Reading a nanobody interface on ZapE, one mutant at a time

The target is ZapE, a bacterial cell division protein, from Gammaproteobacteria; the chain used here may be only one domain of it. The binder is a nanobody, and both chains are numbered sequentially from their first residue. Every structure and every outcome below is computed, and no experiment stands behind any of them.

Target sequence: MTINHRRLPVRKKADNVIWMDFAVLFDGPRATSDYIELAEQYAVIIVSDLPVLNEESENPARRFLNFVDELYDQKVQLILSTDVALEKVYQGNTLKFEFVRVRSRLNEMQTPAYLAA

The site on the target mixes characters. Strand residues V17, W19, V44, I46 and I79 offer a greasy surface, with lysines K12 and K13 at its edge. Q77, Y114 and L115 lie on strands too, while the loops bring N16, Y42, A43, K75, Q110 and P112.

Starting nanobody: QVQLVESGGGSVQAGGSLRLSCAASGSISNIFAMGWFRQAPGKEREGVAALIVAFGLPYYANSVKGRFTVSLDNAKNTVYLQMNSLKPEDTALYYCAARAVTRPRGGRWSTEYYWGQGTQVTVSA

Backbone model:
């Protein structure tokens, strides 16, 4: 698909649900306006292949935090499809406080428990 | 409104199999996820398995991975839970659950939750 005049590769999309890889959203430069646009169009966003984030990935980690904040503001459901335990996702120092603050949102989305949230 | 009707519960010996069904009816177009929860006496309700309806994307509790399979028949709006290699600790009341999203005028996304009445699964040693 195209968002803000830039191509955005997706795994699958349906009317209110979109599924993308972490790298597509966060490895390259993307503005917060891209995340705002996604949050306005989709009620449910699925992100796969979340890597361990560390000192070498601070820019992707910052973009991910911005994304989570925007989805929270819009009440979008974020679902993470990944092998990494959420408490171990961030292993850097610069953003560790920010990741602690958003963990409750992230924890809800790793198990079937998100159906009851 | 969405109605969920479970079936397929029963009694089985350890190592056996059961298949649960959950038929959804009513205003089902906004459902994005369907799945199964369970609650044993004296324990908290826990999620078992779910899938994202549009993609058939499944999620499982660690305690059931490799033994249970969730699936969907889109034509019947029915989700299934195939339970293999059952253990006594799988004994519980199993609930079907569905999650739907809506967007009120001028508002943010909103989520609604729907639950079935439950179907009993009993696994004897």
């Amino acid at each position: 698909m195209t968002i803000n005049h830039r191509r955005l590769p997706v795994r699958k999309k349906a009317d209110n649900v979109i599924w993308m890889d972490f790298a597509v959203l966060f490895d390259g430069p993307r503005a917060t306006s891209d995340y705002i646009e996604l949050a306005e169009q989709y009620a449910v966003i699925i992100v796969s292949d979340l890597p361990v984030l560390n000192e070498e990935s601070e820019n992707p980690a910052r973009r991910f935090l911005n994304f989570v904040d925007e989805l929270y503001d819009q009440k979008v459901q974020l679902i993470l499809s990944t092998d990494v335990a959420l408490e171990k996702v961030y292993q850097g120092n610069t953003l560790k406080f920010e990741f602690v603050r958003v963990r409750s949102r992230l924890n809800e989305m790793q198990t079937p428990a998100y159906l009851a949230a | 409104q969405v109605q969920l009707v479970e079936s397929g519960g029963g009694s089985v010996q350890a190592g056996g199999s059961l298949r649960l069904s959950c038929a959804a009816s009513g205003s089902i177009s906004n459902i994005f996820a369907m799945g199964w929860f369970r609650q044993a006496p004296g324990k908290e309700r826990e999620g078992v398995a779910a899938l994202i309806v549009a993609f058939g994307l499944p999620y499982y509790a660690n305690s059931v991975k490799g033994r249970f399979t969730v699936s969907l028949d889109n034509a019947k709006n029915t989700v299934y839970l195939q339970m293999n290699s059952l253990k006594p600790e799988d004994t519980a009341l199993y609930y079907c659950a569905a999650r739907a999203v809506t967007r009120p005028r001028g508002g943010r996304w909103s989520t609604e939750y729907y639950w079935g009445q439950g179907t009993q699964v009993t696994v004897s040693a």

In the starting model, CDR2 covers the greasy strands: F55 sits against K12, K13, V17, W19 and I46, and L57 against W19 and I46. In CDR3, R99 hydrogen-bonds to Q77, and W109 nestles among N16, Q41, Y42, A43 and K75. This is the first reference; each mutant is compared with the best design so far.

The first mutant is F55W/V101Y/W109I/T111N, and it is predicted to diminish binding greatly. F55 is the CDR2 aromatic on the greasy strands; V101, W109 and T111 belong to CDR3, where V101 touches A43 and T111 only grazes Q77. The model finds no dependable placement for the mutant, so its new contacts cannot be read. Swapping the large aromatic W109 for isoleucine may contribute, but four mutations came together. The reference stays.

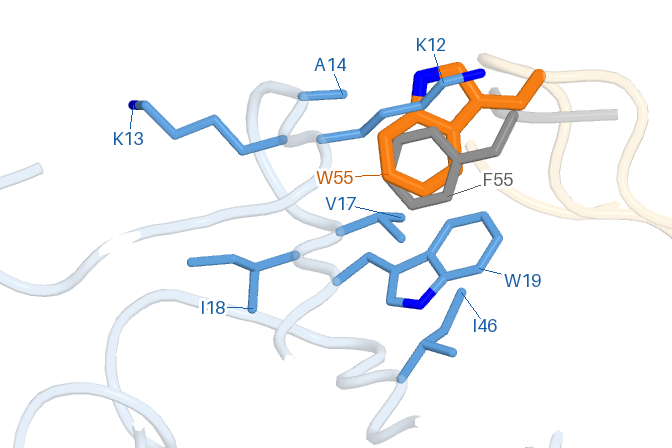
Close-up of F55W, with the old side chain gray, the new one orange and target residues, including K12, K13, V17, W19 and I46, blue. These views use one predicted model apiece and draw its polar contacts as dashes; the text goes by what most predictions agree on, which may be fewer bonds.

Next comes I28T/G56E/P104A/R108K, which is predicted to boost binding. Positions 28 (CDR1), 56 (CDR2) and 104 (CDR3) have no steady target contact before or after. In CDR3, R108 bonds to the backbone of D73 and lies against Q74 and K75, its positive charge close to that of K75. K108 keeps those contacts, perhaps with less crowding of like charges, though the gain cannot be assigned to any one mutation. All four are carried forward.

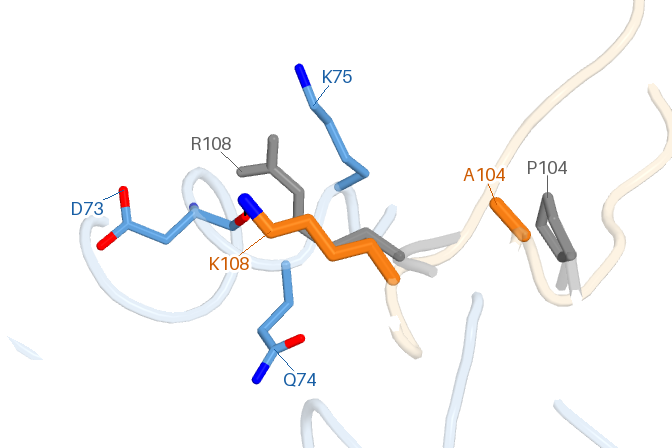
Close-up of R108K and P104A, with target residues D73, Q74 and K75.

L57V/R99Y is predicted to diminish binding, plainly rather than drastically. In CDR2, V57 keeps W19 but loses I46. In CDR3, R99 had bonded to Q77 and to the backbone of Y114 and rested on L115; Y99 holds none of this. Tyrosine lacks arginine's positive charge, which may matter here, but the shorter V57 could share the blame. The reference is unchanged.

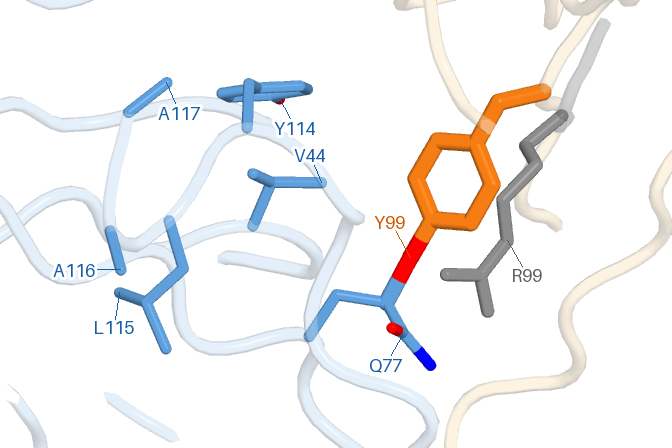
Close-up of R99Y, with target residues including Q77, Y114 and L115.

With F55G/R103K, binding is predicted to diminish greatly. K103, in CDR3, still bonds to the backbone of E40, just as R103 did. G55 touches nothing steadily, whereas F55 had covered K12, K13, V17, W19 and I46. Glycine has no side chain to bury against that greasy surface, a likely reason for the loss, even if the pairing prevents a clean test. The reference stays.

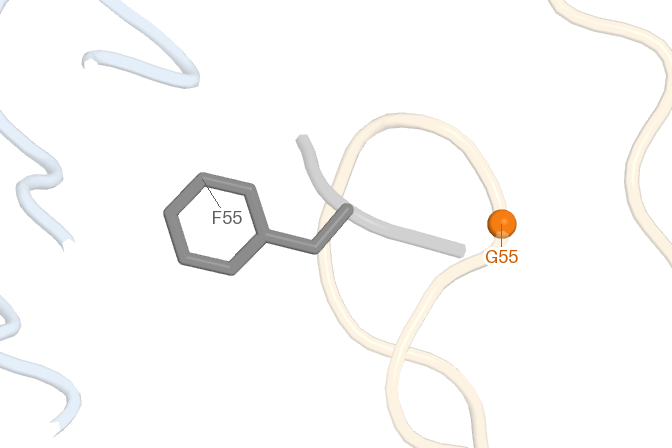
Close-up of F55G, the old binder laid onto the new pose, with no target residue close enough to be drawn.

T102S/G106D is predicted to boost binding. Both positions lie in CDR3, and neither has a steady target contact before or after the change. The contacts therefore do not explain the gain. Both mutations join the reference.

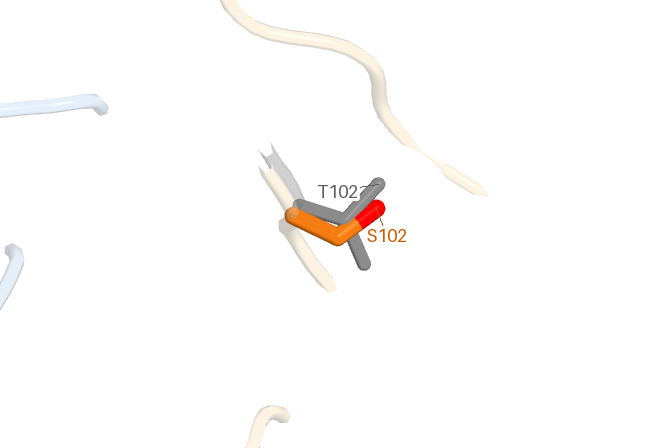
Close-up of T102S, with no target residue close enough to be drawn.

The mutant A33T/G35A/I52Y/Y113W is predicted to diminish binding greatly. In CDR1, A33 only brushes L115 and G35 touches nothing steadily. In CDR2, I52 sits on I46; Y52 moves to I79 and Y114, bonding to the latter. In CDR3, W113 loses Y113's contact with A117 and its bond to that residue's backbone. The whole pose shifts as well. Tryptophan lacks tyrosine's hydroxyl, which may cost something, but no mutation can be singled out. The reference holds.

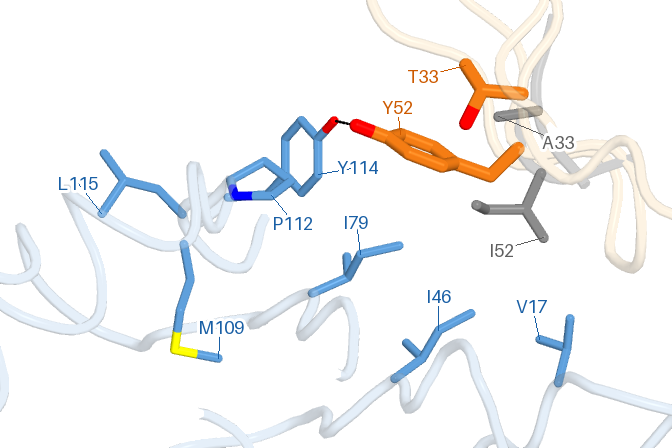
Close-up of I52Y and A33T, with target residues including I46, I79, Y114 and L115.

F32L/L51T is another mutant predicted to diminish binding greatly. F32, in CDR1, rests on V44; L32 reaches V17 as well as V44. L51, in CDR2, has no steady contact, and neither does T51. Yet the pose shifts, and I52 loses I46 while T111 loses Q77. Leucine is not aromatic, which may suit this spot less well, though the extra contact with V17 shows that counting neighbors is not enough. The reference remains.

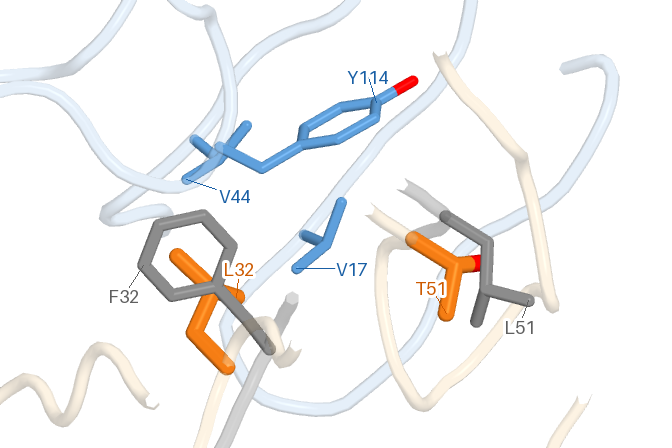
Close-up of F32L and L51T, with target residues V17, V44 and Y114.

A33L/V53T is predicted to boost binding. L33, in CDR1, merely skims P112, where A33 had skimmed L115, and position 53 in CDR2 has no steady contact either way. The visible change is indirect: the pose shifts, F32 gains Q77 and I79, and Y59 gains Y114. Leucine's larger greasy side chain may help set the new pose, but V53T came with it. Both mutations are carried forward.

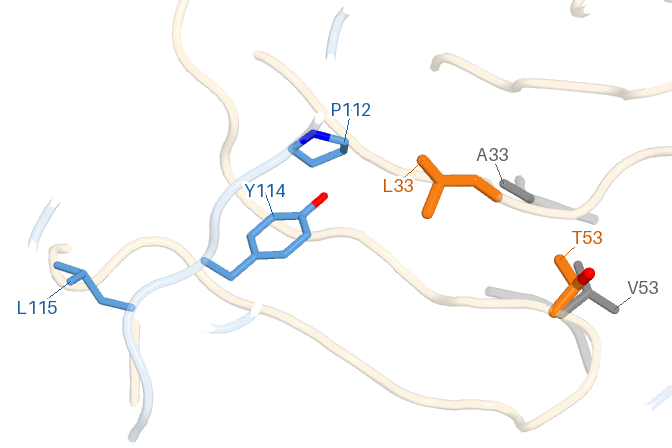
Close-up of A33L and V53T, with target residues P112, Y114 and L115.

In the updated reference, R99 bonds to Q77 and to the backbone of Q110, and lies on Q110 and P112. L57F/R99H is predicted to diminish binding greatly. H99 has no steady contact, and F57 keeps W19 but loses I46. Elsewhere, the bond from K65 to the backbone of L115 disappears. Histidine is smaller than arginine and may not replace its reach, though L57F may also contribute. The reference stays.

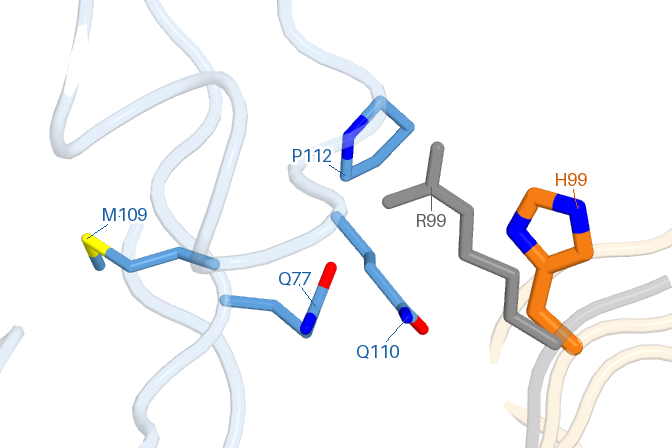
Close-up of R99H, with target residues Q77, M109, Q110 and P112.

F55Y/L57W, both in CDR2, is predicted to diminish binding greatly, despite attractive local contacts. Y55 bonds to the backbones of K12, K13 and V17 but no longer touches A14; W57 keeps W19 and I46 and adds S81. Meanwhile F32 loses I79, V101 loses V44, and K65 loses its bond to L115. The added bulk may disturb the fit, but the contacts do not settle the matter. The reference is kept.

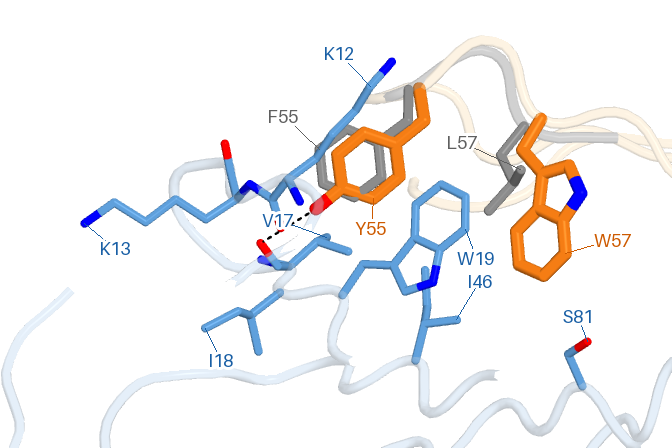
Close-up of F55Y and L57W, with target residues including K12, K13, V17, W19, I46 and S81.

For F32L/I52E, binding is predicted to diminish greatly. L32 keeps V44 but loses Q77 and I79. E52 lies against V17, I46 and I79, where I52 had touched I46 alone. A negative charge among greasy residues is a plausible penalty, even with more neighbors. The pose also shifts, and R99 loses its bond to the backbone of Q110. The reference does not change.

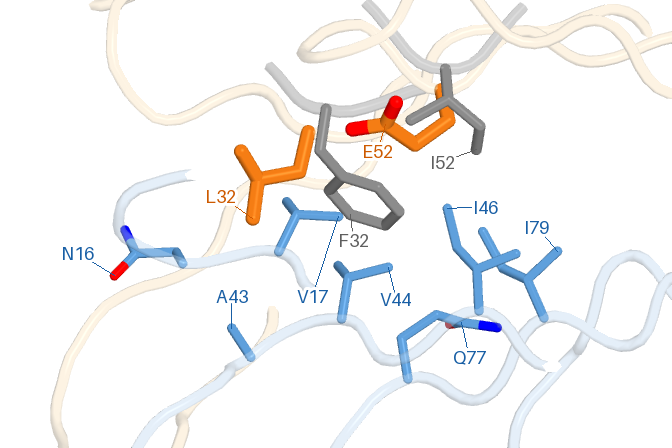
Close-up of F32L and I52E, with target residues including V17, V44, I46, Q77 and I79.

F32W/R99A is predicted to diminish binding greatly. W32 keeps all three of F32's partners, V44, Q77 and I79. A99 keeps none of R99's, and alanine has neither the charge nor the length to replace it, which probably matters. Still, F55 also loses A14 and L57 loses I46, so the damage is not confined to one position. The reference stays.

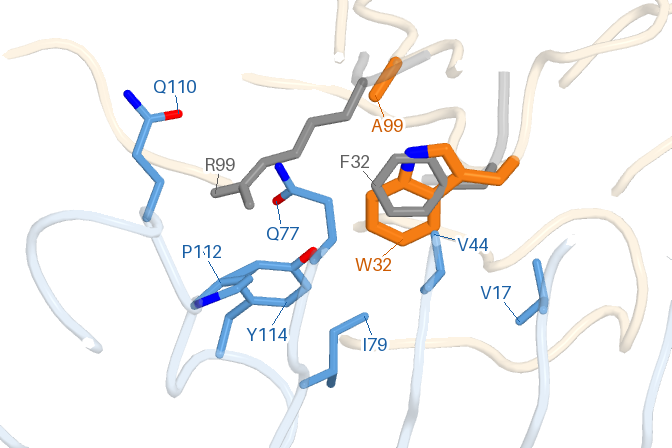
Close-up of F32W and R99A, with target residues including V44, Q77, I79, Q110 and P112.

G107D/T111L, both in CDR3, is predicted to diminish binding greatly. G107 only grazes Q74, while D107 bonds to it through its own backbone. T111 both bonds to Q77 and rests on it; L111 keeps the contact without the bond. Leucine's side chain cannot hydrogen-bond, a likely cost beside a polar glutamine, though G107D is not excluded as a cause. The reference is unchanged.

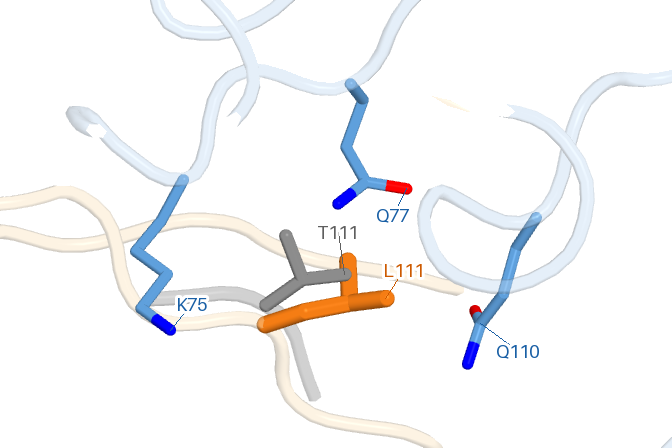
Close-up of T111L, with target residues K75, Q77 and Q110.

I52V/R99D/R103Y/W109L is predicted to diminish binding greatly, and the model settles on no reliable pose. In the reference, I52 touches I46, R99 serves Q77 and Q110, R103 bonds to the backbone of E40, and W109 sits among N16, Y42, A43, K75 and V76. R99D reverses a charge and W109L removes an aromatic, either of which could hurt; the mutant cannot separate them. The reference stays.

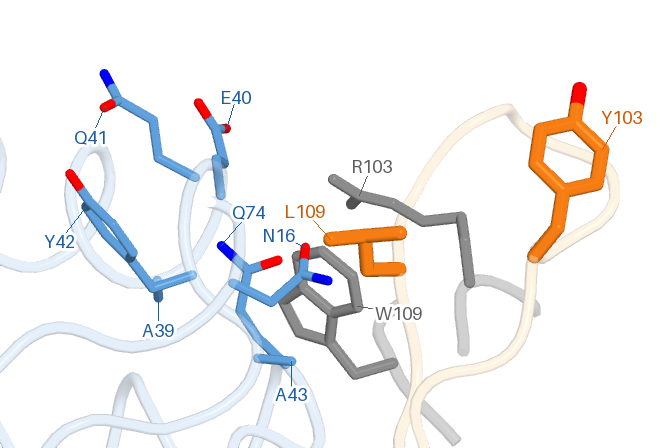
Close-up of W109L and R103Y, with target residues including N16, E40, Y42, A43 and Q74.

L57I/R99K is predicted to diminish binding greatly. K99 keeps the bond to the backbone of Q110 but loses Q77 and the packing on Q110 and P112. I57 keeps W19 and loses I46. Lysine preserves the positive charge, so charge alone does not seem sufficient at 99, with the caveat that L57I came along. The reference is retained.

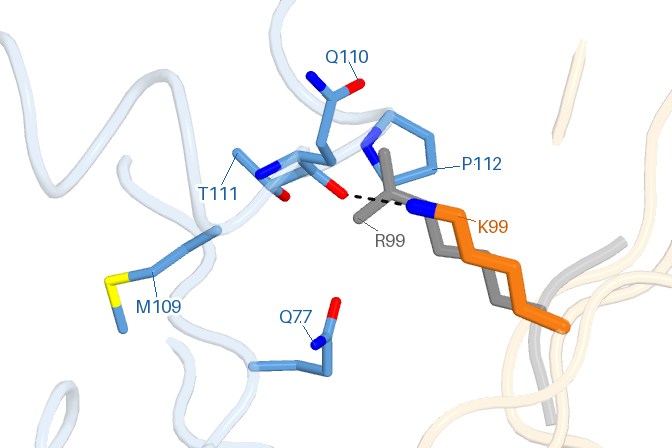
Close-up of R99K, with target residues including Q77, Q110 and P112.

The best design is therefore the starting nanobody with I28T, A33L, V53T, G56E, T102S, P104A, G106D and R108K, and it is predicted to bind far better than the start.

Final nanobody: QVQLVESGGGSVQAGGSLRLSCAASGSTSNIFLMGWFRQAPGKEREGVAALITAFELPYYANSVKGRFTVSLDNAKNTVYLQMNSLKPEDTALYYCAARAVSRARDGKWSTEYYWGQGTQVTVSA

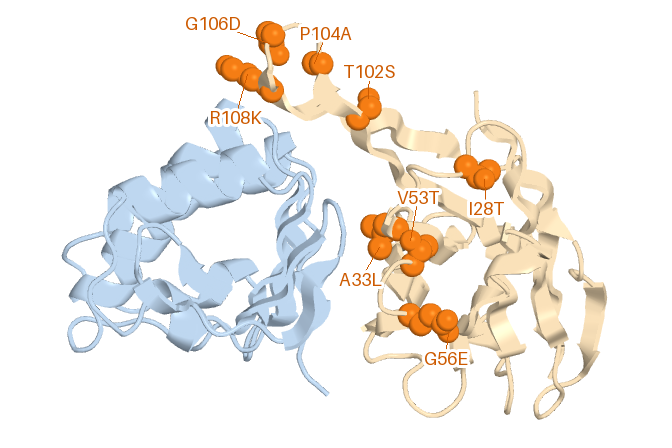
The whole final complex, target pale blue and binder pale orange, with the side chains that differ from the start as orange spheres.

What does this target want from a binder? The predictions favor a greasy CDR2 on the strands: phenylalanine at 55 over V17, W19 and I46, leucine at 57 on W19 and I46, and isoleucine at 52 on I46. Every replacement tried at these positions sits in a weaker mutant, always with other mutations. Phenylalanine at 32 is also favored, against V44, Q77 and I79. In CDR3, arginine at 99 stands out: tyrosine, histidine, alanine, aspartate and lysine all appear in weaker mutants. Threonine at 111 suits Q77, and tryptophan at 109 fills the loop pocket around Y42 and A43, though its replacements were tested only in crowded mutants. A basic residue at 103 can reach the backbone of E40, and lysine at 108 serves D73 and Q74. Avoid putting charge at 52, emptying position 55, or trusting extra contacts by themselves, since several mutants gain some and still fare worse. Finally, changes with little or no direct contact, such as those at 102 and 106, can accompany predicted gains that the contacts leave unexplained.